The binder, an antibody Fv, covers a largely basic and aromatic surface of a bacterial core-binding (CB) domain-containing protein. Here a helix bearing two neighbouring phenylalanines runs into a loop of histidine, lysine and arginine. A lysine-rich stretch near the N-terminus and further helical residues, mostly polar, complete the site.

Target sequence: MESGNATIEPKPQKLLDRVRSAIRLRHYSPRTEEAYVGWIRRFVFFHHKRHPTEMGDAEVRQFLSDLAEKQSVSASTQNQALNALVFLYREVLQLPLGKMEPFVRAKRPKNLPLC

Starting design: VH: EVKLEESGGGLVQPGGSMKLSCAASGFTVSKHNTDWVRQSPEKGLEWVAEIISEDLLDAIHYAESVKGRFTVSRDDSKSSVYLQMNSLRAEDTGIYYCSGIPLRYWGQGTLVTVSA VL: QVVLTQSPGIMSASPGEKVTITCSASSSVLTVYWFQQKPGTSPKLWIYSTSNLASGVPARFRGSGSGTSYSLTISRMEAEDAATYYCQQSSESSITFGGGTKLEIK

Binder residues carry the prefix H: for the heavy chain or L: for the light chain, and target residues have no prefix. Numbering runs sequentially along each chain and follows no antibody scheme. All structures and outcomes here are computed predictions, untested by experiment.

In the starting design, H:Glu50 forms a salt bridge with Lys49, while H:Leu56 and H:Leu57 rest against the same lysine. The light chain meets Phe45, Phe46 and His48, and CDR-H3 lies against Arg50 and Glu54.

## Design 1: L:T31S/L:N52S

L:Thr31 in CDR-L1 rests on Phe46 and hydrogen-bonds to His48, while L:Asn52 in CDR-L2 only grazes Gln62. With serine at both positions, predicted binding is stronger, and this becomes the best design so far.

L:Ser31 keeps the threonine's contacts and adds two hydrogen bonds, one to the Phe46 backbone and one from its own backbone to His48. L:Ser52 hydrogen-bonds to Gln62, and elsewhere H:Asp58 gains a salt bridge with Lys11. Smaller side chains may let the loops settle closer, though either mutation could be responsible.

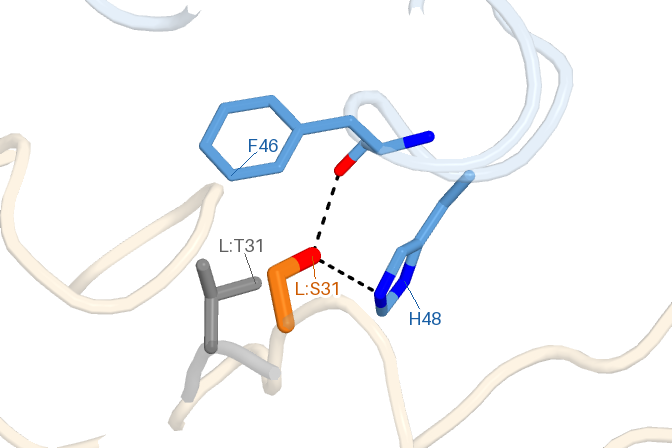
L:T31S beside Phe46 and His48, with the old side chain in gray, the new one in orange and target residues in blue. The close-ups each come from a single predicted structure, whose polar contacts are dashed; some don't hold up in repeat predictions, and the text doesn't count them.

## Design 2: H:D55V/L:S31K

H:Asp55 in CDR-H2 makes a backbone-to-backbone hydrogen bond with Leu15 and also bonds to His51. L:Ser31 holds Phe46 and His48. The design comes out far behind in the prediction and is dropped.

No reliable pose emerges, so new contacts cannot be assigned. A long, positive lysine plausibly fits poorly in the serine's place on this basic surface, and valine lacks the aspartate's polar group.

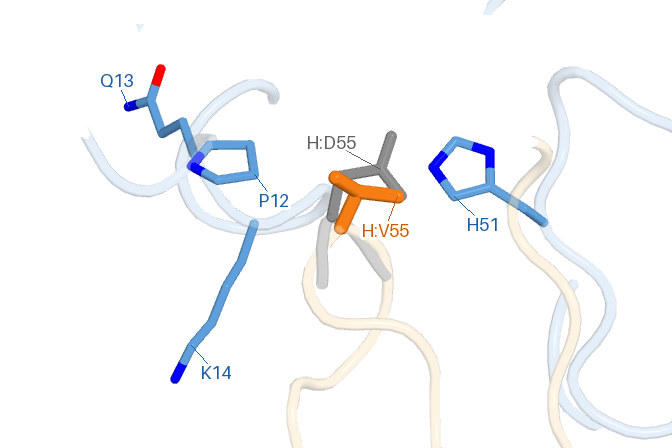
H:D55V with Pro12, Gln13, Lys14 and His51 of the target.

## Design 3: H:E50Y/H:L57G

Both residues meet Lys49: H:Glu50 pairs with its charge, and H:Leu57 lies against it and Phe45. Predicted binding is much weaker, and neither mutation is kept.

The binder's placement becomes uncertain. Tyrosine cannot form the salt bridge and glycine has no side chain to pack, so the likely cost is the loss of both charged and nonpolar partners for Lys49.

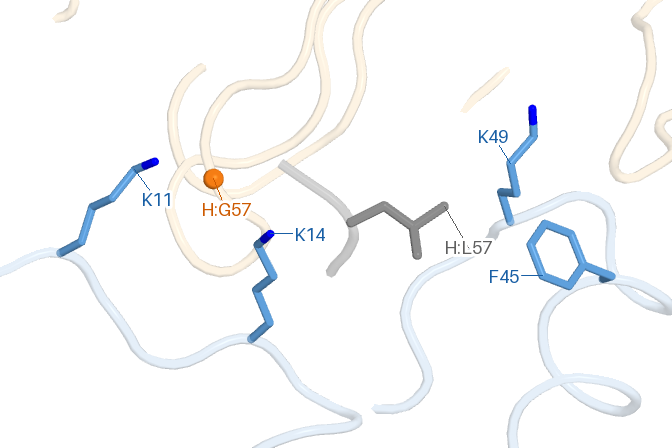
H:L57G, laid onto the earlier design's pose, near Lys11, Lys14, Phe45 and Lys49.

## Design 4: L:L30N/L:S49P

L:Leu30 in CDR-L1 covers Phe45 and Phe46. L:Ser49 in CDR-L2 touches Phe46 and hydrogen-bonds to His47 and, through its backbone, to Gln62. The predicted effect is about neutral, so Design 1 remains the best design so far.

L:Asn30 only brushes Phe46, while L:Pro49 gives up the hydrogen bonds and sits against Phe46, His47 and Gln62. Its added packing may offset the losses.

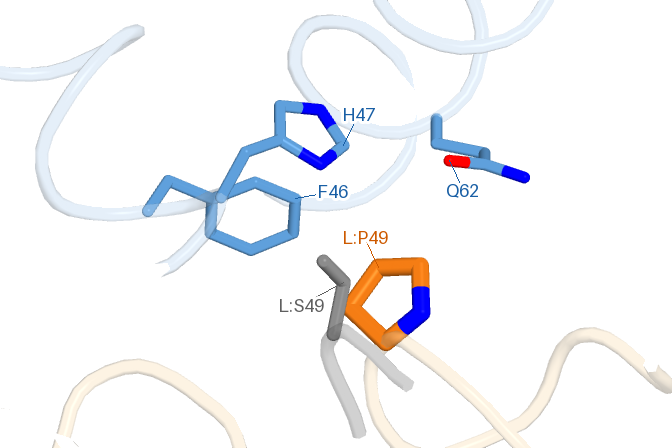
L:S49P next to Phe46, His47 and Gln62.

## Design 5: L:S31I/L:S91A

L:Ser31 hydrogen-bonds to Phe46 and His48, and L:Ser91 in CDR-L3 reaches Lys49 through its backbone. Replacing them has a large negative predicted effect, and both serines stay.

L:Ala91 preserves the backbone bond. L:Ile31 still touches Phe46 but loses all the serine's hydrogen bonds, and L:Tyr33 and L:Ser49 lose theirs to His47. This pattern suggests that the bulky, nonpolar isoleucine disrupts a polar network, although a cost from the alanine cannot be excluded.

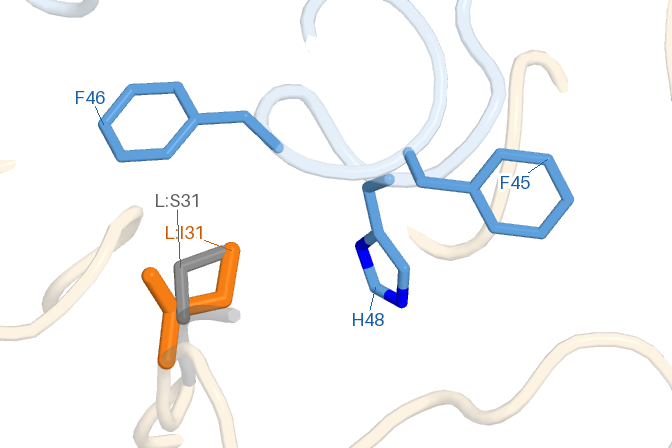
L:S31I with Phe45, Phe46 and His48.

## Design 6: H:I101S/L:Y33F

H:Ile101 in CDR-H3 now makes only glancing contact with Arg50 and Glu54. L:Tyr33 in CDR-L1 lies against His48 and hydrogen-bonds to the His47 backbone. This pair comes out ahead in the prediction and is carried forward.

H:Ser101 forms a hydrogen bond with Glu54, and L:Phe33 keeps the His48 packing without the bond to His47. A hydroxyl probably suits the charged glutamate better than a hydrocarbon does, but the two mutations are not tested apart.

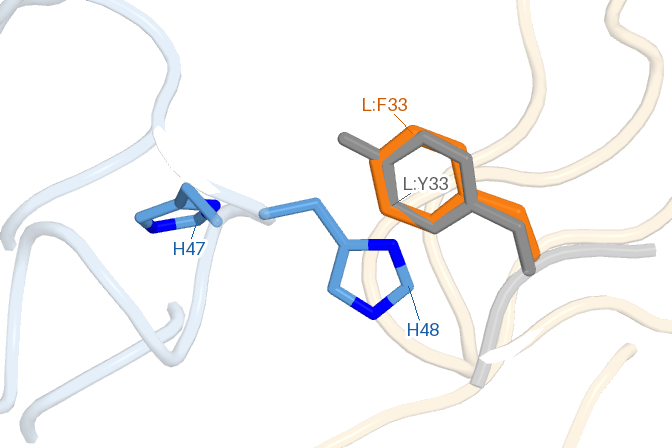
L:Y33F beside His47 and His48.

## Design 7: L:F33W/L:Q89G/L:S90T

All three positions border His48: L:Phe33 and L:Ser90 press against it, and L:Gln89 just reaches it. Predicted binding is far weaker than for Design 6, and the mutations are discarded.

L:Trp33 and L:Thr90 both gain hydrogen bonds to His48, so the local contacts do not explain the result. Elsewhere, H:Asp58 loses its packing with Lys14 and H:Pro102 with Lys49. Crowding by the larger residues, or a CDR-L3 loosened by glycine, might be the cause.

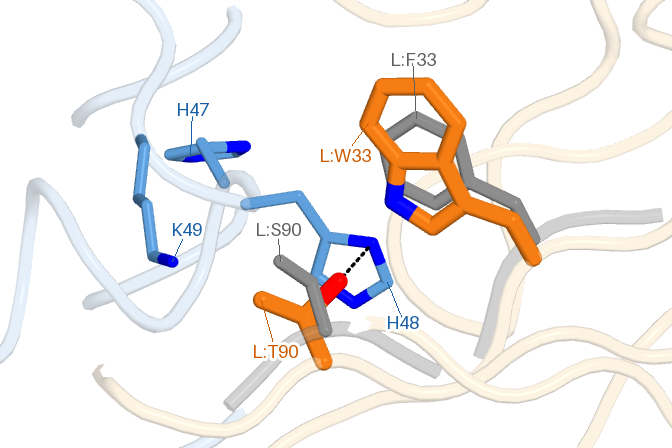
L:S90T and L:F33W around His47, His48 and Lys49.

## Design 8: H:E54K/H:L57M

In CDR-H2, H:Glu54 rests on Pro12, and H:Leu57 on Phe45 and Lys49. The design comes out about level in the prediction and is not adopted.

H:Lys54 skims Gln13 and Lys14, while H:Met57 takes over the leucine's contacts. The tolerated charge reversal suggests that the first position is peripheral, and methionine appears to be an adequate hydrophobic substitute at the second.

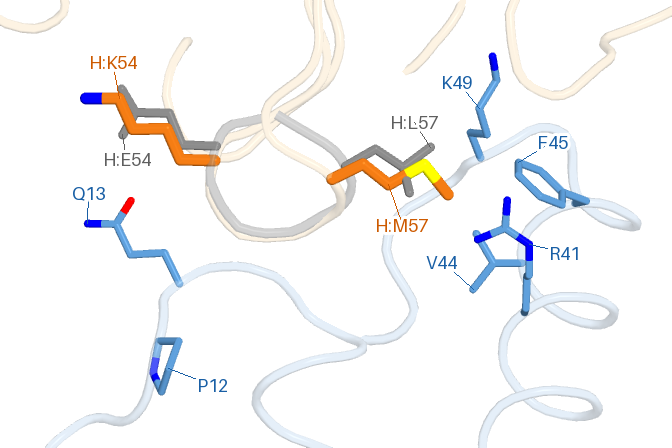
H:L57M and H:E54K with target residues including Pro12, Gln13, Phe45 and Lys49.

## Design 9: H:L56V/L:F33K

H:Leu56 nestles among Leu15, Val44, Lys49 and His51, and L:Phe33 lies against His48. The predicted effect is strongly negative, leaving Design 6 in place.

The prediction settles on no dependable pose. Valine may be too short to span the leucine's partners, and lysine may bring an unwelcome positive charge to the basic loop. Either could suffice.

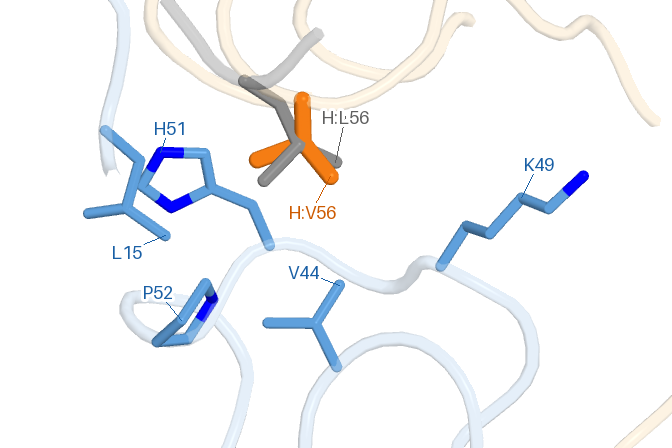
H:L56V among Leu15, Val44, Lys49, His51 and Pro52.

## Design 10: L:L30N/L:S93R

L:Leu30 covers Phe45 and Phe46, whereas L:Ser93 in CDR-L3 hardly reaches Lys49. Predicted binding is weaker, and the pair is set aside.

L:Asn30 retains only faint contact with the two rings, and L:Arg93 remains at the fringe of Lys49. Lost hydrophobic packing and added positive charge are both plausible costs. Design 4 carries L:L30N without a net penalty, so either its proline compensates or the arginine matters here.

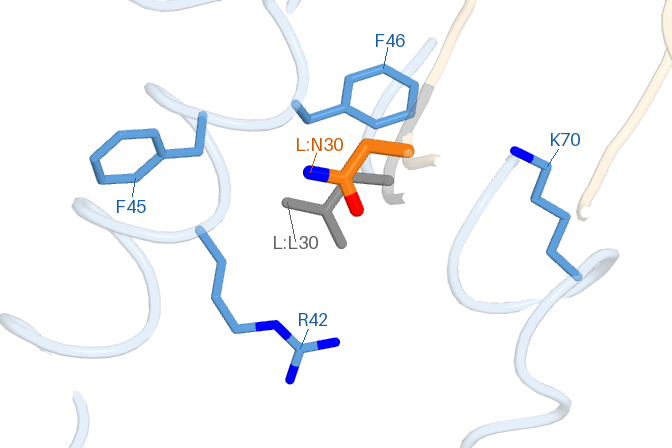
L:L30N near Arg42, Phe45, Phe46 and Lys70.

## Design 11: H:L57M/H:P102S/L:I95T

H:Leu57 contacts Phe45 and Lys49, H:Pro102 in CDR-H3 sits against Lys49 and Arg50, and L:Ile95 in CDR-L3 has no consistent target partner. Predicted binding is essentially unchanged, so Design 6 is still the best design so far.

Methionine again preserves the packing, and L:Thr95 finds no regular partner. H:Ser102 touches His48 and hydrogen-bonds to its backbone, which may be an even exchange for the proline's contacts.

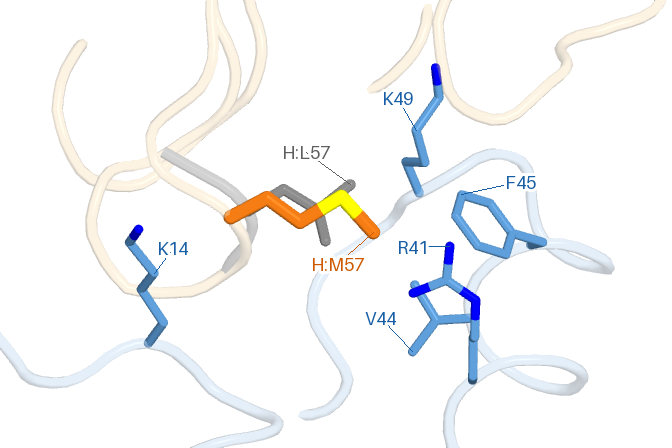
H:L57M with Lys14, Arg41, Val44, Phe45 and Lys49.

## Design 12: H:H32K/L:I95T

H:His32 in CDR-H1 touches and hydrogen-bonds to the target's Glu54, while L:Ile95 makes no lasting contact. The predicted effect is negligible, and neither mutation is retained.

H:Lys32 forms a salt bridge with Glu54, and L:Thr95 again stays uninvolved. A salt bridge need not improve on a hydrogen bond, perhaps because charged groups pay more to shed water.

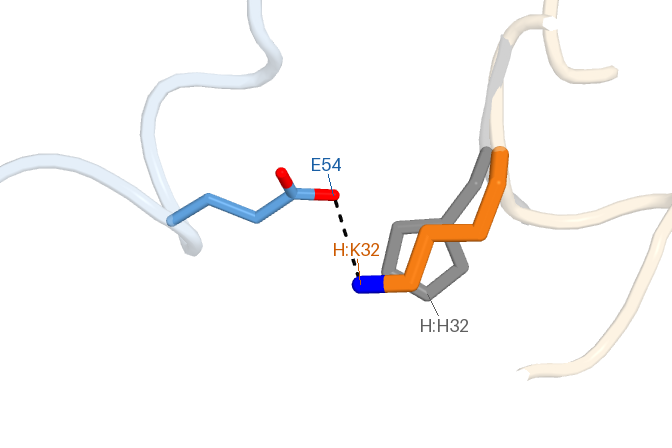
H:H32K beside the target's Glu54.

## Design 13: H:D58W/L:S31H/L:E92M

H:Asp58 in CDR-H2 pairs with Lys11 and touches Lys14, and L:Ser31 bonds to Phe46 and His48. L:Glu92 in CDR-L3 pairs with Arg41, rests on Phe45 and bonds through its backbone to Lys49. The design falls far behind in the prediction and is dropped.

Its binding geometry is unresolved. The mutations remove the acidic partners of two salt bridges and put a ring in the small serine's place, any of which could account for the decline.

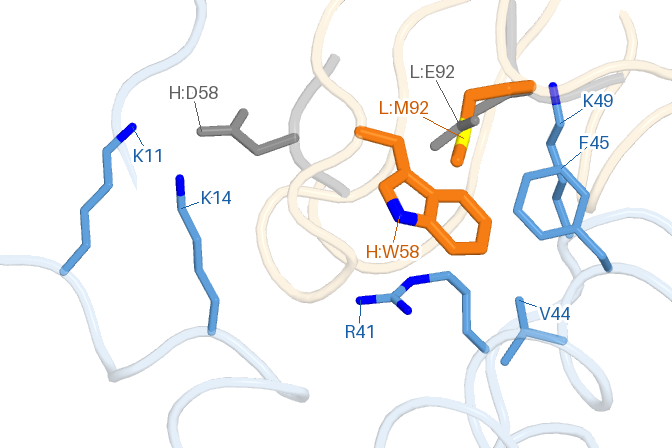
L:E92M and H:D58W with target residues including Lys11, Lys14, Arg41 and Phe45.

## Design 14: H:L57M/H:P102S/H:R104H

H:Leu57 lies against Phe45 and Lys49, and H:Pro102 against Lys49 and Arg50. H:Arg104 in CDR-H3 also touches Arg50, placing two positive charges close together. The predicted effect is positive, and all three mutations enter the best design so far.

H:His104 keeps the Arg50 contact and adds a hydrogen bond. H:Ser102 bonds to the backbones of His48, Lys49 and Arg50, while H:Met57 packs as leucine did. The neutral Design 11 shares the first two mutations, which points to H:R104H, possibly working with the serine. Relief of charge repulsion may let CDR-H3 fit the target loop more closely.

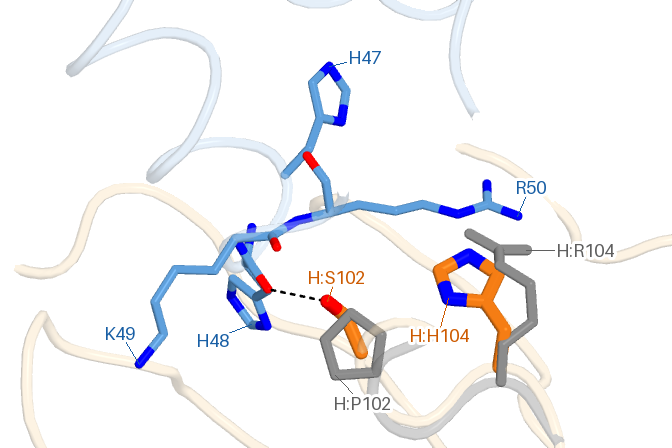
H:P102S and H:R104H along His47, His48, Lys49 and Arg50.

## Design 15: H:H32Y/L:F33N

H:His32 hydrogen-bonds to the target's Glu54, and L:Phe33 rests on His48. Predicted binding is about the same as for Design 14, and the mutations are not kept.

H:Tyr32 touches Glu54 without the hydrogen bond. L:Asn33 and L:Ser90 gain bonds to His48, while L:Ser31 loses its backbone bond to that residue. Gains and losses appear to cancel, suggesting that an aromatic ring is not essential at L:33.

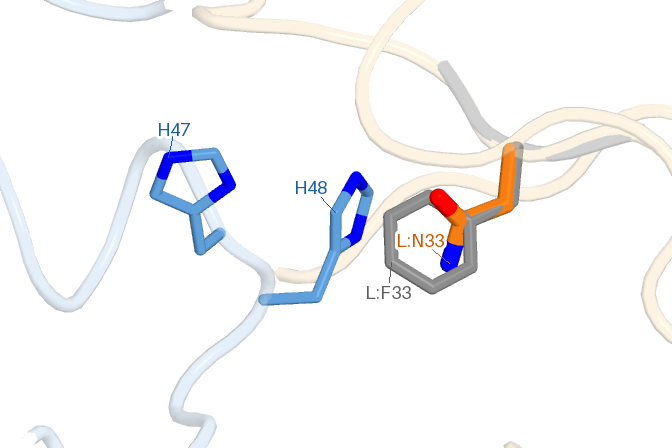
L:F33N next to His47 and His48.

## What the target asks of a binder

The best design overall is Design 14, which carries H:L57M/H:I101S/H:P102S/H:R104H and L:T31S/L:Y33F/L:N52S. Its predicted binding is much stronger than that of the starting design, and its interface is modelled with confidence.

Final design: VH: EVKLEESGGGLVQPGGSMKLSCAASGFTVSKHNTDWVRQSPEKGLEWVAEIISEDLMDAIHYAESVKGRFTVSRDDSKSSVYLQMNSLRAEDTGIYYCSGSSLHYWGQGTLVTVSA VL: QVVLTQSPGIMSASPGEKVTITCSASSSVLSVFWFQQKPGTSPKLWIYSTSSLASGVPARFRGSGSGTSYSLTISRMEAEDAATYYCQQSSESSITFGGGTKLEIK

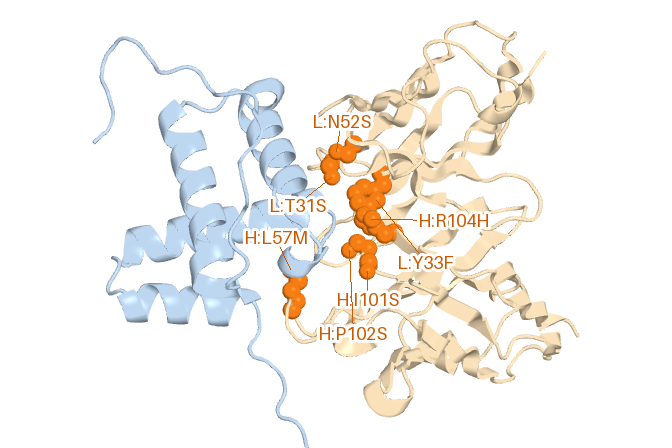
The final complex, with the target in pale blue, the binder in pale orange and side chains that differ from the start as orange spheres.

The predictions favor a binder that surrounds the loop from His48 to His51, although mutations made in groups leave each position's role an inference. Small hydrogen-bonding side chains suit the close approaches: serine at L:31 for Phe46 and His48, at H:102 for the loop backbone, at H:101 for Glu54 and at L:52 for Gln62. Acidic residues at H:50, H:58 and L:92 answer Lys49, Lys11 and Arg41. Hydrophobic packing comes from leucine at H:56 and L:30, and leucine or methionine at H:57. Beside Arg50, histidine at H:104 is favored over arginine.

Positions H:32, H:54 and L:95 appear tolerant, and L:33 accepts phenylalanine, tyrosine or asparagine. The predictions disfavor designs that put a large residue at L:31, place tryptophan or lysine at L:33, shorten the hydrophobic side chains of CDR-H2, or remove the acidic partners of this basic surface.